A tryptophan, the largest of the side chains, sits on a helix of our target, a UBC core domain-containing protein. Around it, helices, loops and a short piece of strand form the site addressed by a nanobody, our binder.

Target sequence: MASIPARAVNLGRQMAAIKAVIPGVQAAVRGGELVCTFTLQPTTASRNYTVRIVYRHRRRPRVTITDPPLALHPNATALPHVYPDGDLCLYLPGEWNEHMFLSNTILPWTSAWLLHYELWLVLGRWTGSGDDHVVPPPASRIR

Starting nanobody: QLQLVESGGGLVQAGGSMRLSCAASGTSVIYWMGWHRQAPGKQRELVAKILPRSTLYDDSVKGRFTISRDNTKNTVYLQMNSLKVEDTAVYYCAASSLIRGEFNYWGQGTQVTVSS

This is the structural model for those sequences.
């Protein structure tokens, strides 16, 4: 049998899947928009972060860290691997689409981003996968 | 859950190479995978961790060991090169079904013995 095209995962299914992974998540769908807020500790040695995800169909998921304000490495003027609006740059174009679950992709990608951010604060270099020209380049003191 | 089964361990001479495999089976989504080891009389220690888009290594194995994952087979590998007697340990595969980096599933372990 030929493969059946994947259907877009509706916002209710996205929310249910996130609640299954993070039972204490604050999540609601209003006006065609899913908003999730939760606390994430990427490792047992990490600080806690308040994460906010905003998602609607035909838009990329937007992920921000609302608490604490993210610090910069001393030699940096901006955070690496963020979009110009300040939301996290978690993937290259084509790596995510609305047929995927946020819980299987965006959530673990956010956790990994925070781990690499913590390493970046110490090392001054990004230990995660690099992406240059497919997302806006992060601002830097060299600009 | 998940069941993790390690294979590929055994006896190898110092300077040699060995590849460990860990097959995961079950219905849980696997977010993170890694390898730990426990030498006789020592505490278990992290060797390598594979993240969705990156890898991390303990300093003692960096440049000698490579972790990789085949998502189509739900299998993680540890390629160990330039083995030293100090690498002798039981190696444990680990996986997390949690979005945190904490491992909540463990294999039974496979013995690696490096002889001089």
């Amino acid at each position: 049998m030929a493969s059946i095209p994947a259907r877009a995962v509706n916002l209710g299914r996205q929310m249910a899947a996130i609640k299954a992974v993070i039972p204490g998540v604050q999540a609601a769908v209003r006006g065609g928009e899913l908003v999730c807020t939760f606390t994430l500790q990427p490792t047992t040695a990490s600080r806690n972060y308040t994460v906010r995800i905003v998602y609607r169909h035909r838009r990329r998921p937007r992920v921000t860290i609302t608490d604490p304000p993210l610090a910069l490495h001393p030699n940096a003027t901006a955070l690496p691997h963020v979009y110009p609006d300040g939301d996290l740059c978690l993937y290259l174009p084509g790596e995510w689409n609305e047929h995927m679950f946020l819980s299987n992709t965006i959530l673990p990608w956010t956790s990994a981003w925070l781990l690499h951010y913590e390493l970046w604060l110490v090392l001054g270099r990004w230990t995660g996968s690099g992406d240059d020209h497919v997302v806006p380049p992060p601002a830097s003191r060299i600009r | 859950q998940l069941q993790l089964v390690e294979s590929g361990g055994g006896l190898v001479q110092a300077g040699g190479s060995m590849r460990l495999s860990c097959a995961a089976s079950g219905t849980s989504v696997i977010y993170w995978m890694g390898w730990h080891r426990q030498a006789p009389g020592k505490q278990r220690e992290l060797v390598a961790k594979i993240l969705p888009r990156s890898t991390l290594y303990d300093d003692s194995v960096k440049g000698r060991f490579t972790i990789s994952r085949d998502n189509t087979k739900n299998t993680v590998y540890l390629q160990m090169n330039s083995l030293k007697v100090e690498d002798t340990a039981v190696y444990y595969c680990a996986a997390s079904s949690l979005i945190r980096g904490e491992f909540n599933y463990w294999g039974q372990g496979t013995q690696v013995t490096v002889s001089s």

Every structure here is computed, and every statement about binding is inferred from those models rather than measured. Numbering runs sequentially along each chain, with no antibody scheme. Each mutant is made from the incumbent, the best nanobody so far, and compared with it.

## Isoleucine at 54

What happens when p.Ser54Ile puts a branched hydrocarbon in CDR2, the second binding loop?

Prediction: The mutation is expected to destabilize the complex greatly. Ser54 hydrogen-bonds to the target's His116 and rests against its Gly128. The mutant cannot be placed reliably, but isoleucine's bulk and missing hydroxyl are plausible causes.

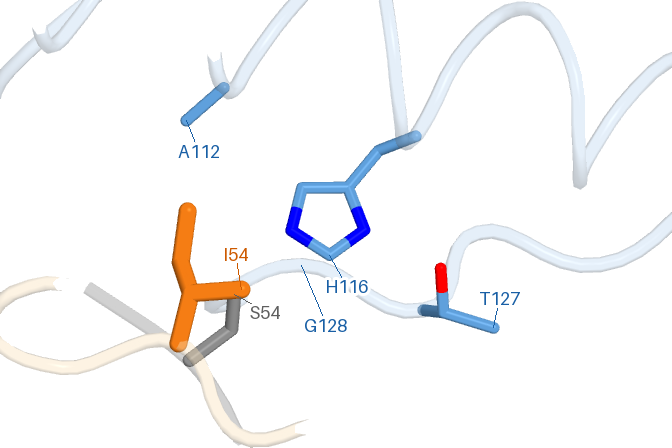
p.Ser54Ile overlaid on the incumbent's pose near target His116 and Gly128, with the old side chain gray, the new one orange and target residues blue. Only one of the repeated predictions is pictured each time, with dashes for its possible hydrogen bonds; the text goes by what most predictions agree on, which may be fewer bonds.

## Phenylalanine at 31

What follows from p.Tyr31Phe, which removes one hydroxyl from CDR1?

Prediction: The modelled complex is destabilized. Tyr31 lies against target Val21 and Pro108 and hydrogen-bonds to the backbone of target Ser103. No dependable pose emerges for the mutant. Since phenylalanine keeps the ring, the hydrogen bond probably matters.

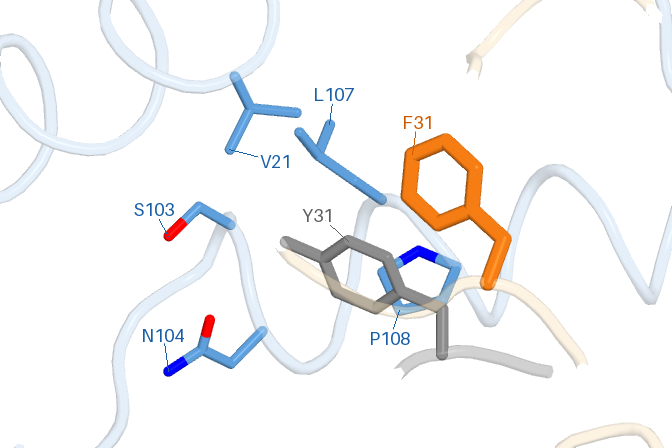
p.Tyr31Phe beside target Val21, Ser103 and Pro108.

## Asparagine at 51

How does p.Leu51Asn in CDR2 fare?

Prediction: It is predicted to destabilize the complex. Leu51 meets target Leu115, hydrocarbon against hydrocarbon. Asparagine is similar in size but polar, and presumably suits that surface less, though the mutant's placement is uncertain.

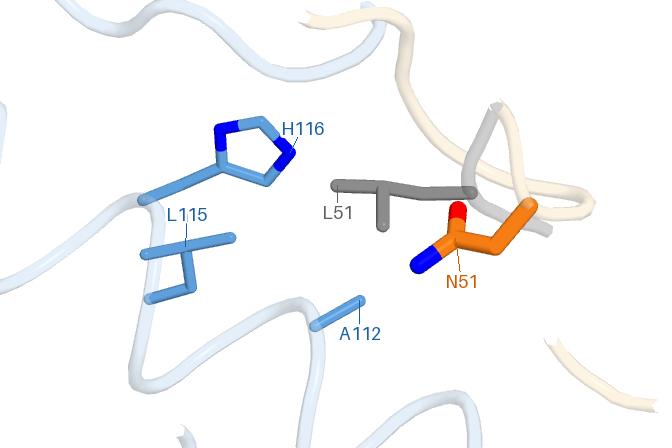
p.Leu51Asn overlaid on the incumbent's pose near target Ala112, Leu115 and His116.

## Asparagine at 102

In CDR3, what does p.Glu102Asn do?

Prediction: Destabilization is the computed result. Glu102 leans on target Thr44, and the shorter, neutral asparagine yields no trustworthy pose. That contact does not tell us whether reach or charge is responsible.

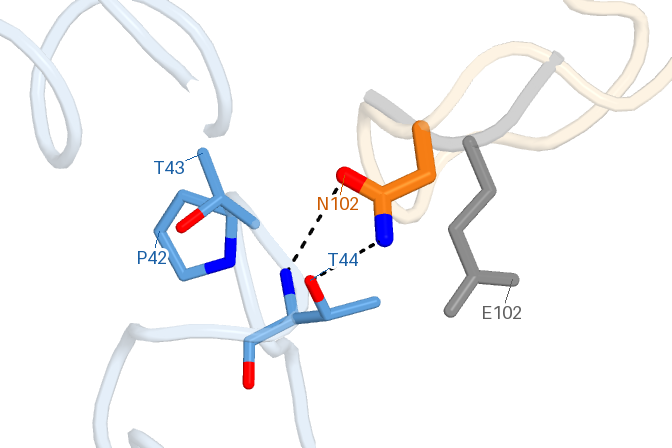
p.Glu102Asn beside target Pro42, Thr43 and Thr44.

## Glutamate at 56

What if p.Leu56Glu adds a negative charge to CDR2?

Prediction: The complex is expected to lose stability. Leu56 nestles among Leu115, His116 and Leu119 on a target helix. The mutant's position is unresolved, but drawing a carboxylate out of water onto this largely nonpolar patch is probably costly.

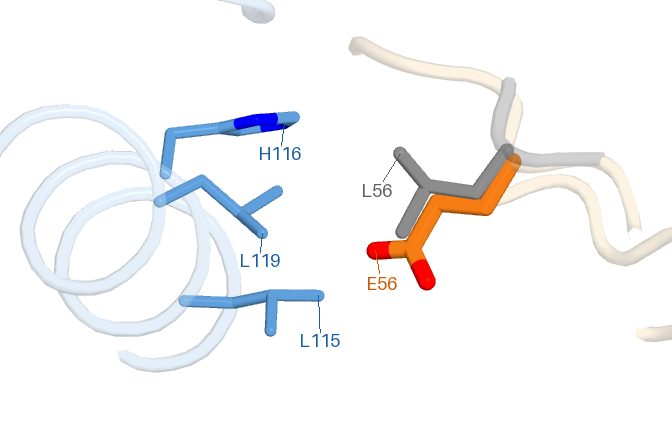
p.Leu56Glu overlaid on the incumbent's pose near target Leu115, His116 and Leu119.

## Lysine at 53

What comes of trading one positive side chain for another with p.Arg53Lys in CDR2?

Prediction: The trade is predicted to stabilize the complex, and this mutant becomes the incumbent. Arg53 forms a salt bridge with target Glu95. Lysine keeps it and also lies against target Tyr91 and Trp109. Its slender chain may fit beside those rings more easily than arginine's broad guanidinium group.

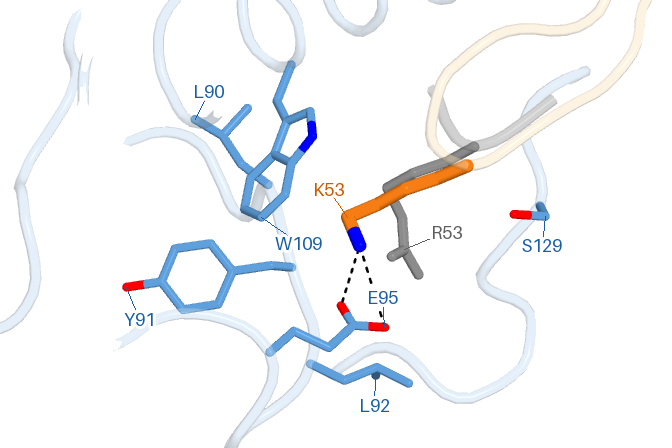
p.Arg53Lys among target Tyr91, Glu95 and Trp109.

## Leucine at 99, asparagine at 100

How do p.Ile99Leu and p.Arg100Asn act together in CDR3?

Prediction: The pair strongly stabilizes the modelled complex, and both mutations are carried forward. Like isoleucine, Leu99 touches target Ile22 and Leu107 and bonds through its backbone to target Ser111, but it exchanges target Leu40 for Pro108. Arg100 only grazes target Gln41, Pro42 and Ser111, whereas Asn100 settles against Gln41.

The binder also moves: its Leu51 gains target Pro108, while its Trp32, Pro52 and Leu56 lose their packing with target Ser111, Trp109 and Leu119, respectively. CDR3 may sit better overall, but neither mutation can be credited alone.

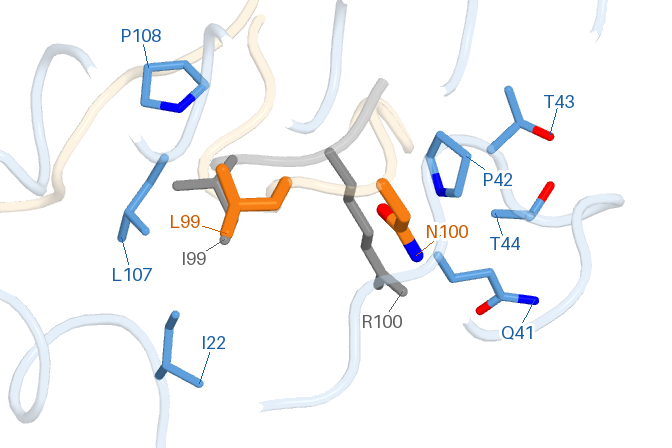
p.Ile99Leu and p.Arg100Asn with target Ile22, Gln41, Leu107 and Pro108.

## Tyrosine at 99

What does an aromatic ring do at this CDR3 position, as in p.Leu99Tyr?

Prediction: It is expected to destabilize the complex. Tyrosine keeps target Ile22 and Leu107 and reaches Phe38 and Leu40, but loses Pro108 and the backbone bond to Ser111. The binder shifts, gaining contacts through its Trp32 and Pro52 while its Asn100 leaves target Gln41. The ring may be too large for leucine's seat.

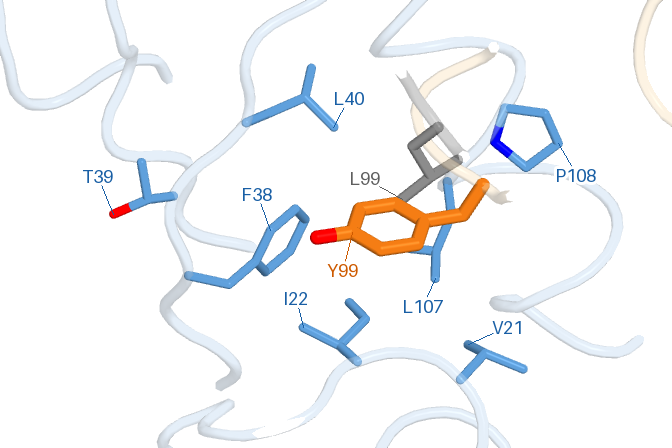
p.Leu99Tyr among target Ile22, Phe38, Leu40 and Leu107.

## Tryptophan at 99

And what of p.Leu99Trp?

Prediction: The computed complex is less stable. Tryptophan retains leucine's nonpolar partners, adds target Val21, Phe38 and Leu40, and hydrogen-bonds to the Val21 backbone. However, the pose changes, and both the bond to target Ser111 and binder Tyr31's bond to target Ser103 disappear. The extra contacts apparently do not repay these losses.

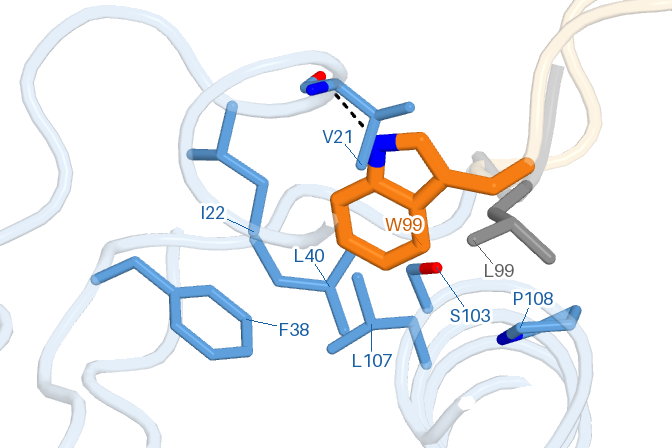
p.Leu99Trp near target Val21, Phe38 and Leu40, with the incumbent overlaid on the mutant's pose.

## Isoleucine at 99, valine at 101

What results when p.Leu99Ile accompanies p.Gly101Val in CDR3?

Prediction: Together they are predicted to destabilize the complex. In a shifted pose, Ile99 touches target Val21, Ile22, Leu40 and Leu107, without Pro108 or the Ser111 bond. Gly101 brushes target Pro42, while valine finds no lasting partner. Valine may restrict a loop that glycine leaves flexible, but the two effects cannot be separated.

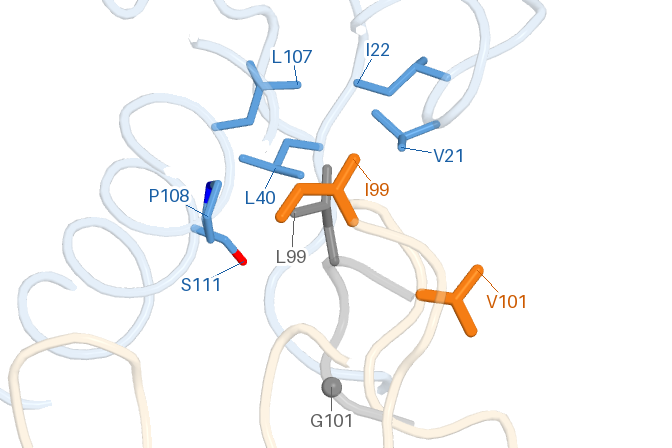
p.Leu99Ile and p.Gly101Val with target Ile22, Leu40, Leu107 and Ser111.

## Tryptophan at 31

Back in CDR1, how does p.Tyr31Trp compare?

Prediction: The mutation destabilizes the modelled complex. Tryptophan keeps target Pro108 and adds Val21, Leu40, Leu107 and Ser111, but forfeits the Ser103 hydrogen bond. As the binder moves, its Leu99 loses target Leu107 and Pro108. This again points to tyrosine's hydroxyl, and suggests that the larger ring competes with Leu99 for the same surface.

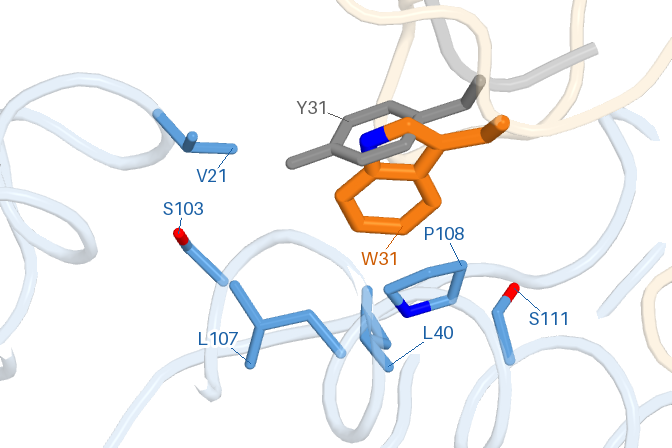
p.Tyr31Trp near target Ser103, Leu107 and Pro108.

## Phenylalanine at 99

Where does p.Leu99Phe in CDR3 fall?

Prediction: A large destabilization is expected. Phenylalanine holds target Ile22 and Leu107 and gains Val21, but gives up Pro108 and the Ser111 bond. All three aromatics at this position shift the binder, break that bond and separate its Asn100 from target Gln41, suggesting a size limit. The contacts do not explain why phenylalanine fares worst.

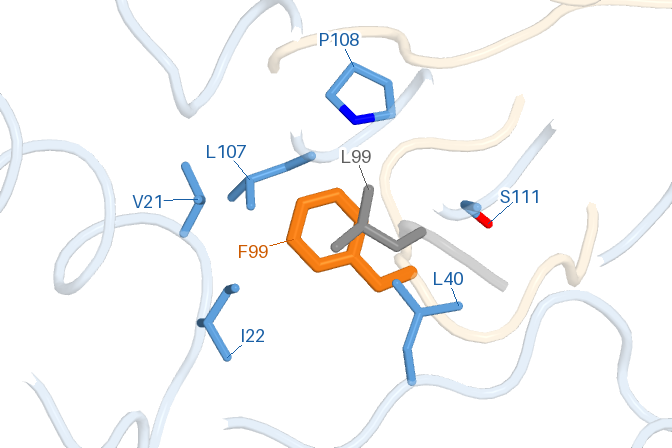
p.Leu99Phe among target Val21, Ile22, Leu107 and Ser111.

## Phenylalanine at 51, histidine at 54

What if p.Leu51Phe and p.Ser54His bring two rings into CDR2?

Prediction: This combination is computed to destabilize the complex. Phe51 keeps target Pro108 and swaps Ala112 for Trp109. His54 touches target Ala112 but lacks serine's bond to His116, and binder Leu99 gains target Leu40. The missing bond is a reasonable suspect, although either mutation could be responsible.

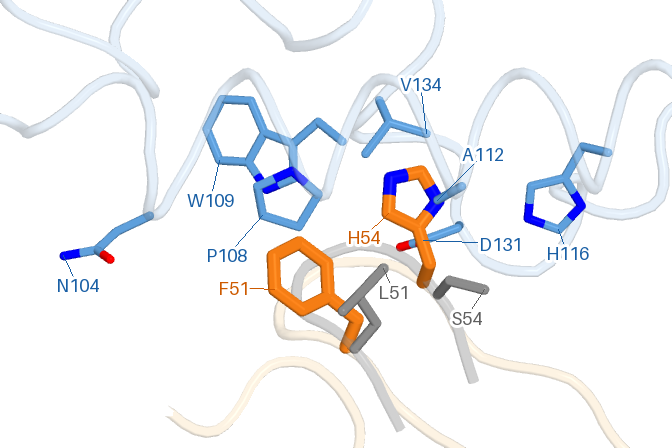
p.Leu51Phe and p.Ser54His with target Pro108, Trp109, Ala112 and His116.

## Tyrosine at 100, histidine at 102

How does CDR3 respond to p.Asn100Tyr with p.Glu102His?

Prediction: The complex is predicted to be much less stable. Tyr100 merely skims target Gln41 and Pro42, where asparagine rests against Gln41. His102 preserves glutamate's contact with target Thr44. The pose shifts, rearranging CDR1 and CDR2 contacts too. A poorer fit along this target loop is possible, but the blame cannot be divided.

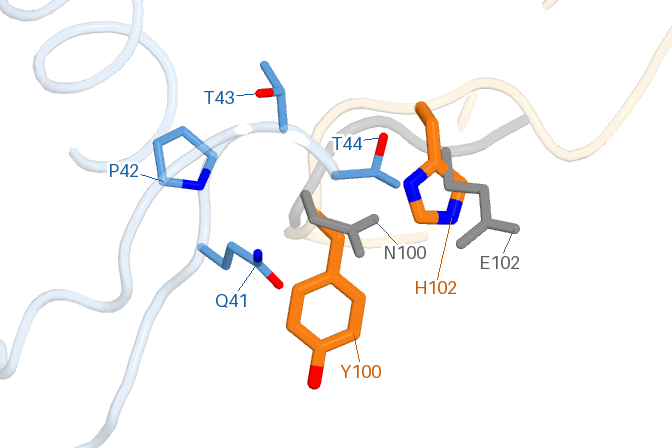
p.Asn100Tyr and p.Glu102His beside target Gln41, Pro42 and Thr44.

## Tryptophan at 52

What happens when p.Pro52Trp replaces the proline in CDR2?

Prediction: The mutation is expected to stabilize the complex, giving a new incumbent. Proline scarcely reaches target Trp109, whereas tryptophan lies against both Trp109 and Glu95. Binder Lys53 gives up its Trp109 contact, but binder Trp32, Leu56 and Leu99 gain target Ala112, Leu119 and Leu40, respectively. The broad indole ring probably covers surface that proline leaves open.

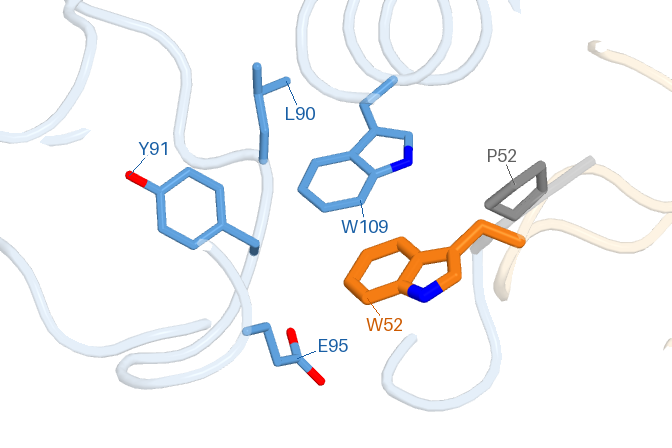
p.Pro52Trp near target Tyr91, Glu95 and Trp109.

## Tyrosines at 52 and 100

What do p.Trp52Tyr in CDR2 and p.Asn100Tyr in CDR3 do jointly?

Prediction: They sharply destabilize the computed complex. In the incumbent, Trp52 meets target Glu95 and Trp109, and Asn100 meets target Gln41; the mutant has no reliable arrangement to compare. Both mutants carrying Tyr100 fare very poorly, which casts suspicion on it, but it is never tested alone.

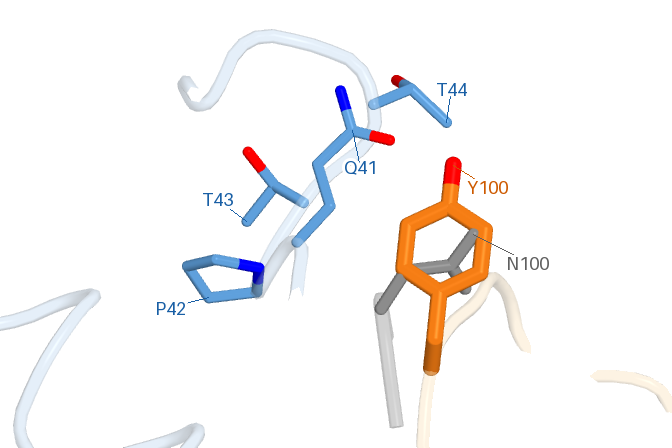
p.Asn100Tyr beside target Gln41, Pro42, Thr43 and Thr44.

## Isoleucine at 54, in a new setting

With its CDR2 neighbours changed, how does p.Ser54Ile fare now?

Prediction: It is again predicted to destabilize the complex greatly. Isoleucine still touches target His116 but cannot make serine's hydrogen bond. The binder shifts, its Trp52 losing target Glu95 and its Leu56 losing target Leu115. The same outcome in two backgrounds strengthens the case for a small hydrogen-bonding side chain.

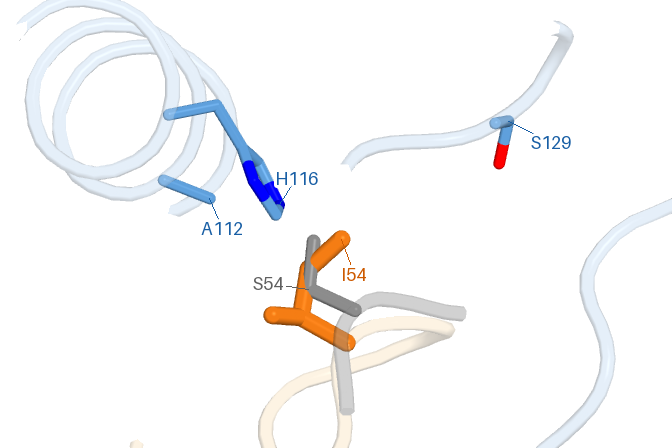
p.Ser54Ile near target Ala112, His116 and Ser129.

## Leucine at 52

What does p.Trp52Leu, an aliphatic replacement in CDR2, bring?

Prediction: Stability falls in the modelled complex. Leucine keeps target Trp109 and adds Pro108, but loses Glu95. In the altered pose, binder Asn100 gains a backbone bond with target Thr44, while binder Trp32 leaves target Ala112 and Leu115. Leucine seems too small to span the surface that tryptophan covers.

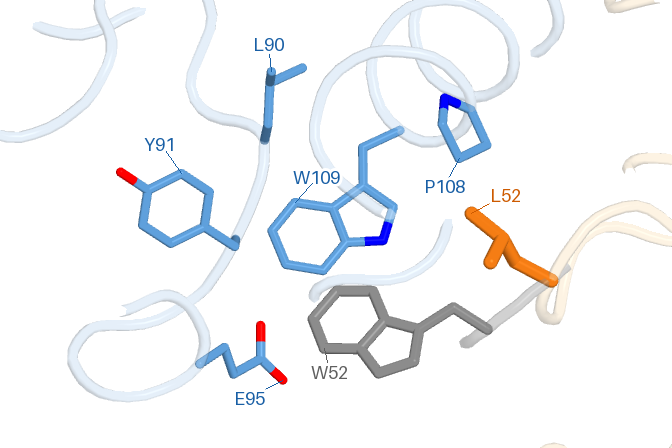
p.Trp52Leu near target Glu95, Pro108 and Trp109.

## What this target wants

The best design carries p.Pro52Trp, p.Arg53Lys, p.Ile99Leu and p.Arg100Asn. Its interface is modelled with confidence, and its complex is predicted to be far more stable than the starting one.

Final nanobody: QLQLVESGGGLVQAGGSMRLSCAASGTSVIYWMGWHRQAPGKQRELVAKILWKSTLYDDSVKGRFTISRDNTKNTVYLQMNSLKVEDTAVYYCAASSLLNGEFNYWGQGTQVTVSS

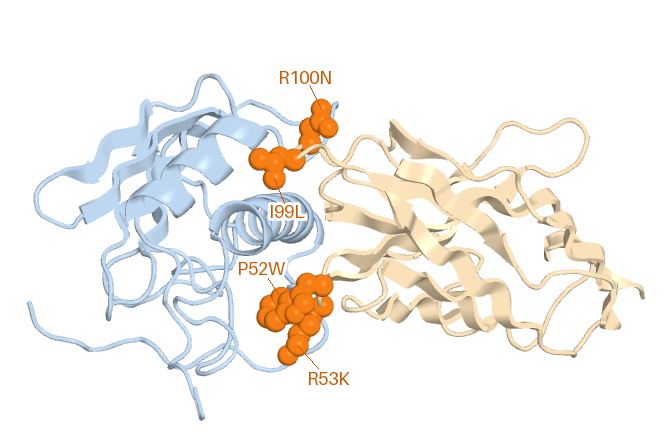
The whole final complex, with the target pale blue, the binder pale orange and side chains that differ from the start as orange spheres.

At the target's nonpolar patch of Val21, Ile22, Leu40, Leu107 and Pro108, the predictions favor leucine at binder position 99, its backbone bonded to target Ser111. Alongside it they favor tyrosine at 31, whose hydroxyl can reach the backbone of target Ser103. Against the target loop from Gln41 to Thr44, they favor binder Glu102 and, less certainly, Asn100 and Gly101, positions changed only in paired mutations.

In CDR2, the models prefer a broad tryptophan at 52 against target Trp109, lysine at 53 paired with target Glu95, and a small serine at 54 bonded to target His116. Leucines at 51 and 56 cover nonpolar parts of the target helix, as does binder Trp32, which is never varied.

The predictions disfavor aromatics at binder position 99, asparagine at 51, glutamate at 56, and loss of the hydroxyl at 31 or 54. They favor added bulk where it leaves the pose and its hydrogen bonds intact, and do not reward extra contacts bought at their expense.